# Substitutions in an antibody Fv modelled against bacterial acyl carrier protein

Target, bacterial acyl carrier protein: MMSLEQVFANALGIELATVNDALAYNSIPQWDSVAHMGLIAQLEDAYGMLLDTDDIIDMSSVGKAREILAKYDVVL

Starting Fv: VH: EVQLVESGGGLVQPGGSLRLSCAASGFTYDGYTLHWVRQAPGKGLEWVASIRSVTGHTSYADSVKGRFTISADTSKNTAYLQMNSLRAEDTAVYYCAREERFLLEINGVPKVEMRVYWGQGTLVTVSS VL: DIQMTQSPSSLSASVGDRVTITCRASQSIRSNLAWYQQKPGKAPKLLIYSASSLASGVPSRFSGSRSGTDFTLTISSLQPEDFATYYCQQYSTYPQTFGQGTKVEIK

All structures and outcomes came from computational prediction rather than experiment. Numbering is sequential along each chain; H: and L: mark the antibody's heavy and light chains, and target residues have no prefix.

## 1. H:R52P, L:S50G and L:S92P

Together, these substitutions made predicted binding much weaker than for the starting Fv, the initial parent sequence. H:R52 had formed salt bridges with E44 and D45, L:S50 a hydrogen bond with T53, and L:S92 a backbone hydrogen bond with target L50. All were lost, and a new hydrogen bond from H:H57 to D45 evidently did not compensate. The individual costs could not be separated.

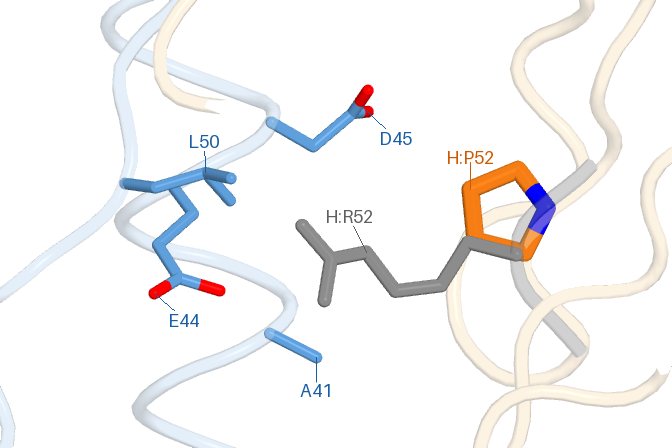
H:R52P with A41, E44, D45 and L50, showing the old side chain in gray, the new in orange and target residues in blue. Throughout, dashed lines are the polar contacts of just the one model drawn; the text goes by what most predictions agree on, which may be fewer bonds.

## 2. H:R101G

Predicted binding was weaker with H:R101G. This CDR-H3 arginine had rested against M37 and paired with E44, whereas glycine only grazed M37. The position probably benefited from a long side chain ending in a positive charge.

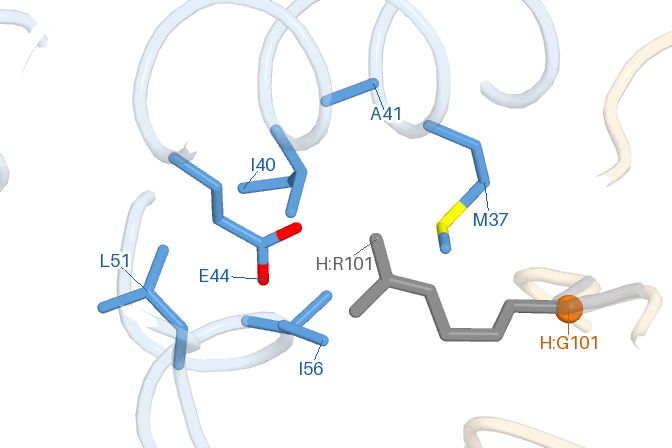
H:R101G with nearby target residues, including M37 and E44.

## 3. L:S50L

L:S50L led to much weaker predicted binding. In CDR-L2, leucine touched T53 but could not replace serine's hydrogen bond. L:R30 and L:N32 also lost hydrogen bonds to the target backbone, although L:R30 gained a salt bridge with D52. The site seemed to suit a small polar side chain.

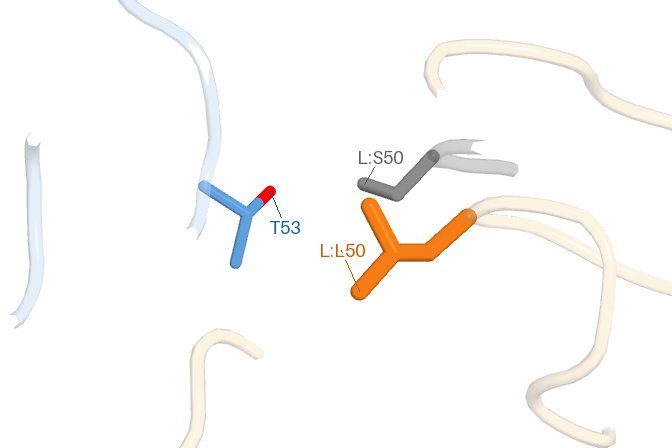
L:S50L beside T53.

## 4. H:R101Y, H:L103Y and L:R30K

This combination was predicted to bind more weakly than the parent sequence. H:Y101 stayed against M37 but lacked the E44 salt bridge, a plausible cost given design 2. H:Y103 met the same residues as leucine had: Y25, S33, H36 and M37. L:K30 retained contact with D52 and Y72 but lost the hydrogen bond to the K71 backbone.

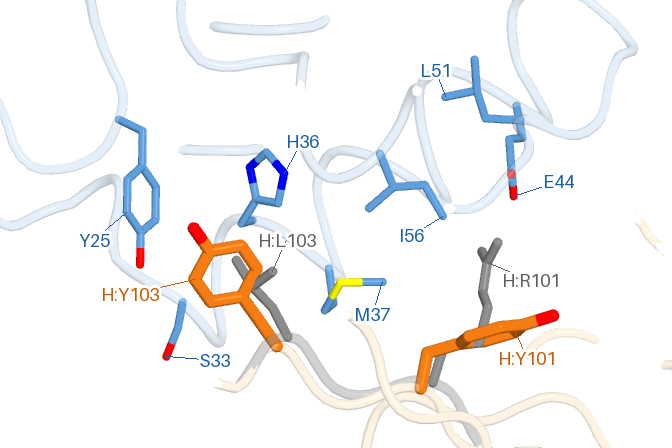
H:L103Y and H:R101Y with target residues including Y25, H36, M37 and E44.

## 5. H:V112N

With H:V112N, predicted binding weakened. Asparagine kept valine's contacts with T53, I56 and I57 and added a hydrogen bond to T53. Placing a polar amide against two isoleucines probably cost more than that bond returned.

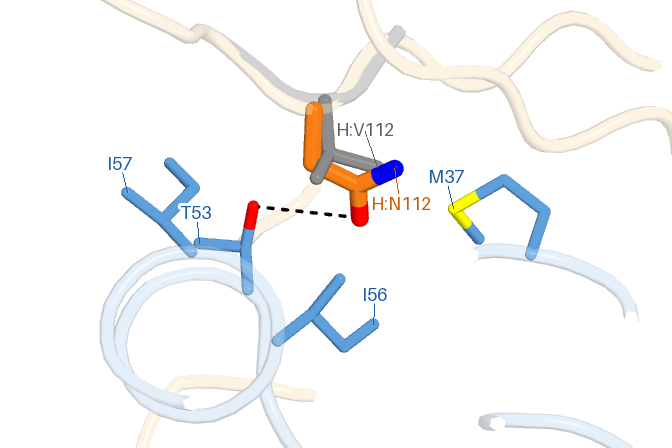
H:V112N with M37, T53, I56 and I57.

## 6. H:V54T

H:V54T left predicted binding essentially unchanged, and the parent sequence was kept. In CDR-H2, valine had leaned on Q42, while the similarly shaped threonine only brushed A41. The Q42 contact apparently mattered little here.

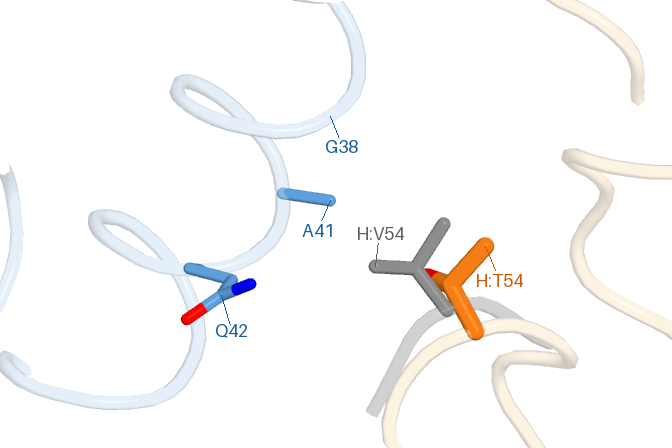
H:V54T with G38, A41 and Q42.

## 7. H:K111Y

Predicted binding was stronger with H:K111Y, which entered the parent sequence. Lysine and tyrosine both made only marginal contact with I57, so the contacts did not explain the gain. An indirect effect on CDR-H3 was possible.

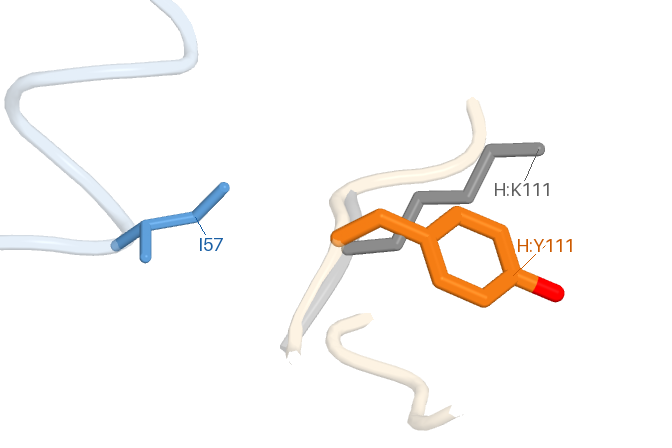
H:K111Y near I57.

## 8. H:R101E, H:F102L and L:S92L

These substitutions gave much weaker predicted binding. H:R101E removed the salt bridge and put a negative charge near E44, where repulsion was likely. H:L102, like phenylalanine, scarcely reached M37. L:L92 made a backbone hydrogen bond with target L50, which serine only grazed in this parent sequence, while L:R30 lost contact with D52. The charge reversal was a likely contributor but was not tested alone.

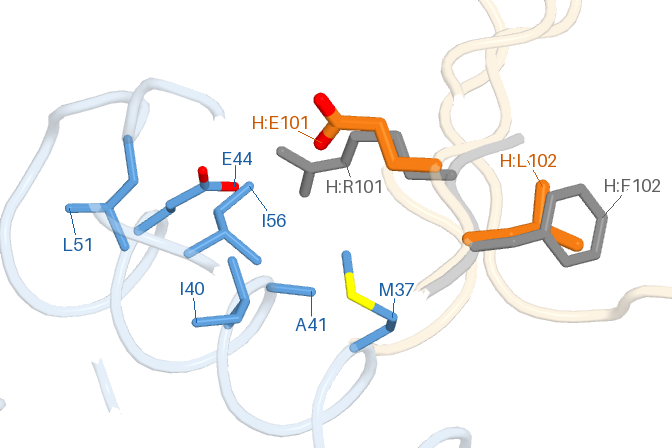
H:R101E and H:F102L with target residues including M37 and E44.

## 9. H:T58I

H:T58I made no appreciable difference to predicted binding and was not adopted at this step. Neither side chain at this CDR-H2 position engaged the target consistently.

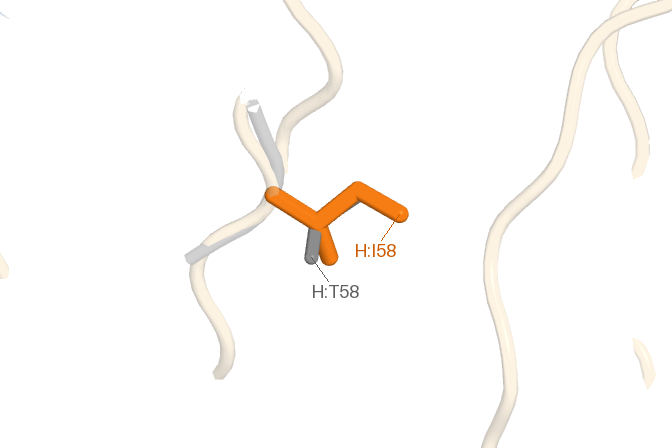
H:T58I, with no target residue close enough to be drawn.

## 10. H:R101L, H:V112F and L:N32L

Predicted binding became much weaker with this set. H:L101 preserved the M37 contact but not the E44 salt bridge. H:F112 was bulkier than valine yet reached the same residues. In CDR-L1, L:L32 gave up asparagine's hydrogen bond to the target L50 backbone and its close contact with D52, and L:R30 lost its bond to K71. The lost polar interactions offered a plausible, shared explanation.

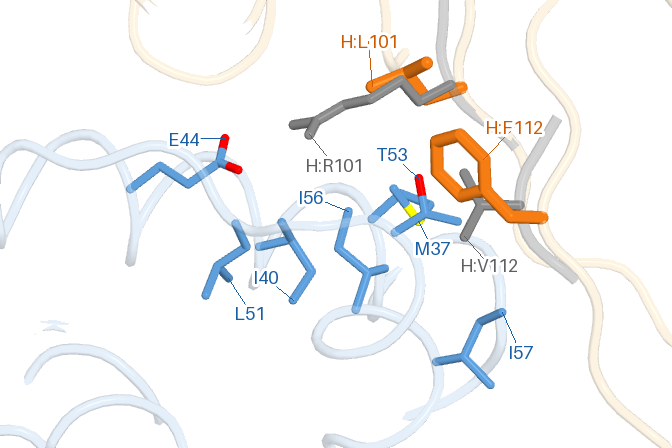
H:V112F and H:R101L with target residues including M37, E44, I56 and I57.

## 11. H:G31I, H:H57K and H:T58I

The three substitutions strengthened predicted binding and were all carried forward. In CDR-H1, where glycine had made no lasting contact, H:I31 lay against V34, M37 and G38 on a target helix. H:Y29 also reached V34, and H:V54 reached A41. H:K57 touched D45 as histidine had, offering a complementary charge but no salt bridge. H:I58 remained out of contact and had been neutral alone, so the gain probably came from the added nonpolar contact, the lysine or both.

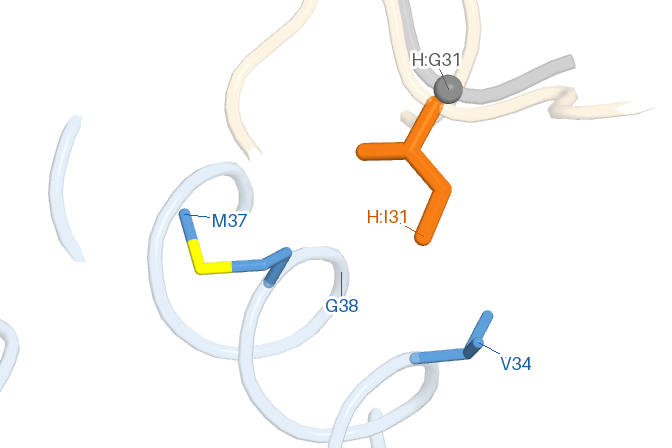
H:G31I with V34, M37 and G38.

## 12. H:M114L, L:R30S and L:Q96F

This design showed stronger predicted binding and became the parent sequence. L:S30 hydrogen-bonded to D52, giving up arginine's contacts with Y72 and the K71 backbone. In CDR-L3, L:F96 settled against target L50, which glutamine had hardly reached, forming a natural hydrophobic pairing. Position H:114 stayed out of contact. Elsewhere, H:R52 gained a hydrogen bond to the A41 backbone and L:N32 lost its bond to the L50 backbone. No single substitution could be credited.

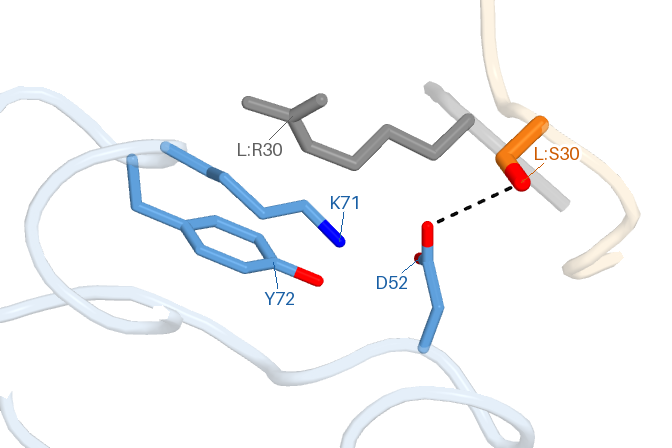
L:R30S with D52, K71 and Y72.

## 13. H:I31Y, H:R52N and L:S30R

Weaker predicted binding followed these substitutions. H:Y31 covered V34, M37 and G38, and L:R30 formed a salt bridge with D52. However, H:N52 lost both of arginine's salt bridges and its hydrogen bond to A41. The hydrogen bonds from H:T55 to D45 and from L:N32 to D52 also disappeared. As in design 1, removing H:R52 from the acidic pair was a likely cost, though it was not isolated.

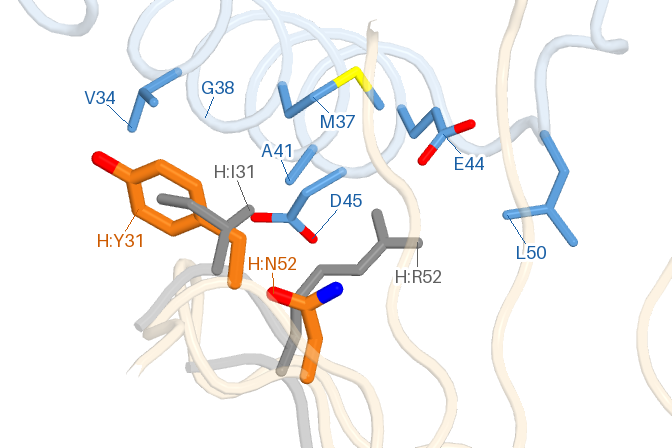
H:I31Y and H:R52N with target residues including V34, M37, E44 and D45.

## 14. H:Y111H

Predicted binding held steady with H:Y111H, and tyrosine was retained. Histidine likewise only skimmed I57, suggesting that the earlier gain did not require tyrosine specifically.

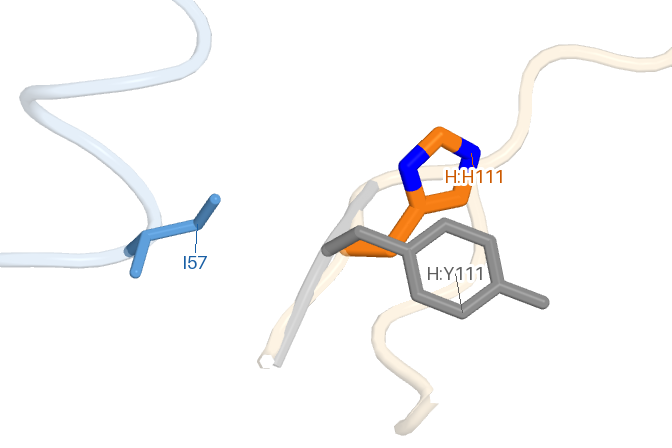
H:Y111H near I57.

## 15. H:E100L, H:P110Q and H:Y111V

These CDR-H3 substitutions left predicted binding about level and were not kept. Position H:100 made no consistent target contact before or after. H:Q110 exchanged proline's close contact with I57 for glancing ones with Y25 and I57, and H:V111 remained peripheral. Unless effects cancelled, design 7 may have owed more to removing lysine than to adding a ring.

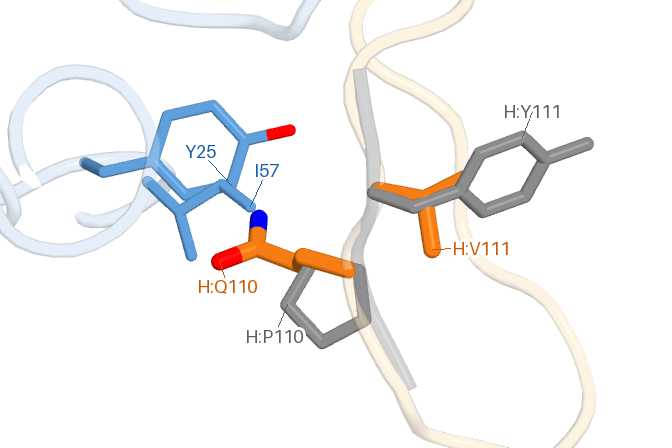
H:P110Q and H:Y111V with Y25 and I57.

## 16. L:Y91Q

L:Y91Q had little effect on predicted binding, so the parent sequence stood. Both side chains only brushed target L50. L:Y94 lost its contact with that leucine at no evident cost.

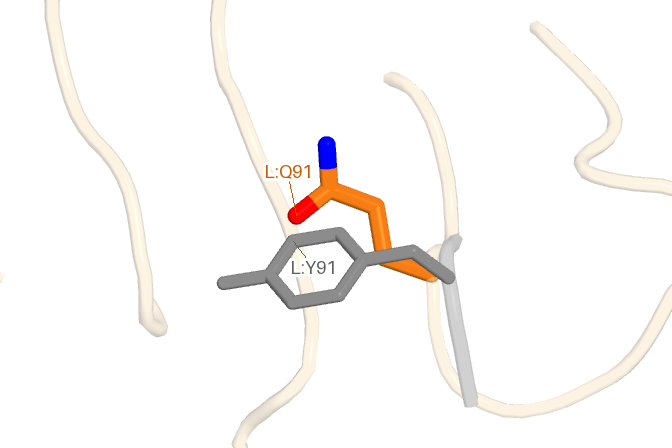
L:Y91Q, with no target residue close enough to be drawn.

## Final design and target preferences

Design 12 was the best overall, with a confidently modelled interface and much stronger predicted binding than the starting Fv. It carried H:G31I, H:H57K, H:T58I, H:K111Y, H:M114L, L:R30S and L:Q96F.

Final Fv: VH: EVQLVESGGGLVQPGGSLRLSCAASGFTYDIYTLHWVRQAPGKGLEWVASIRSVTGKISYADSVKGRFTISADTSKNTAYLQMNSLRAEDTAVYYCAREERFLLEINGVPYVELRVYWGQGTLVTVSS VL: DIQMTQSPSSLSASVGDRVTITCRASQSISSNLAWYQQKPGKAPKLLIYSASSLASGVPSRFSGSRSGTDFTLTISSLQPEDFATYYCQQYSTYPFTFGQGTKVEIK

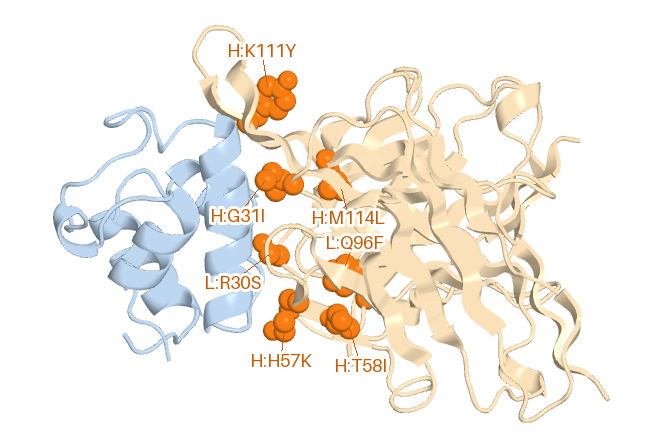
The final complex, with the target in pale blue, the Fv in pale orange and side chains differing from the start as orange spheres.

The predictions favored arginines facing the target's acidic residues: H:R101 at E44 and, on evidence from combined substitutions, H:R52 at E44 and D45. Nonpolar side chains suited the hydrophobic surfaces, with H:V112 against I56 and I57, H:L103 against Y25 and M37, H:I31 against M37 and G38, and L:F96 against target L50. Small polar residues suited D52 and T53, namely L:S30, L:N32 and L:S50. Of these nonpolar and polar choices, only H:V112 and L:S50 were tested singly.

Positions H:54, H:58 and L:91 tolerated the changes tried, and H:111 accepted several replacements for lysine. The predictions argued against removing either arginine, placing an amide at H:112, or trading the hydroxyl of L:S50 for hydrophobic bulk.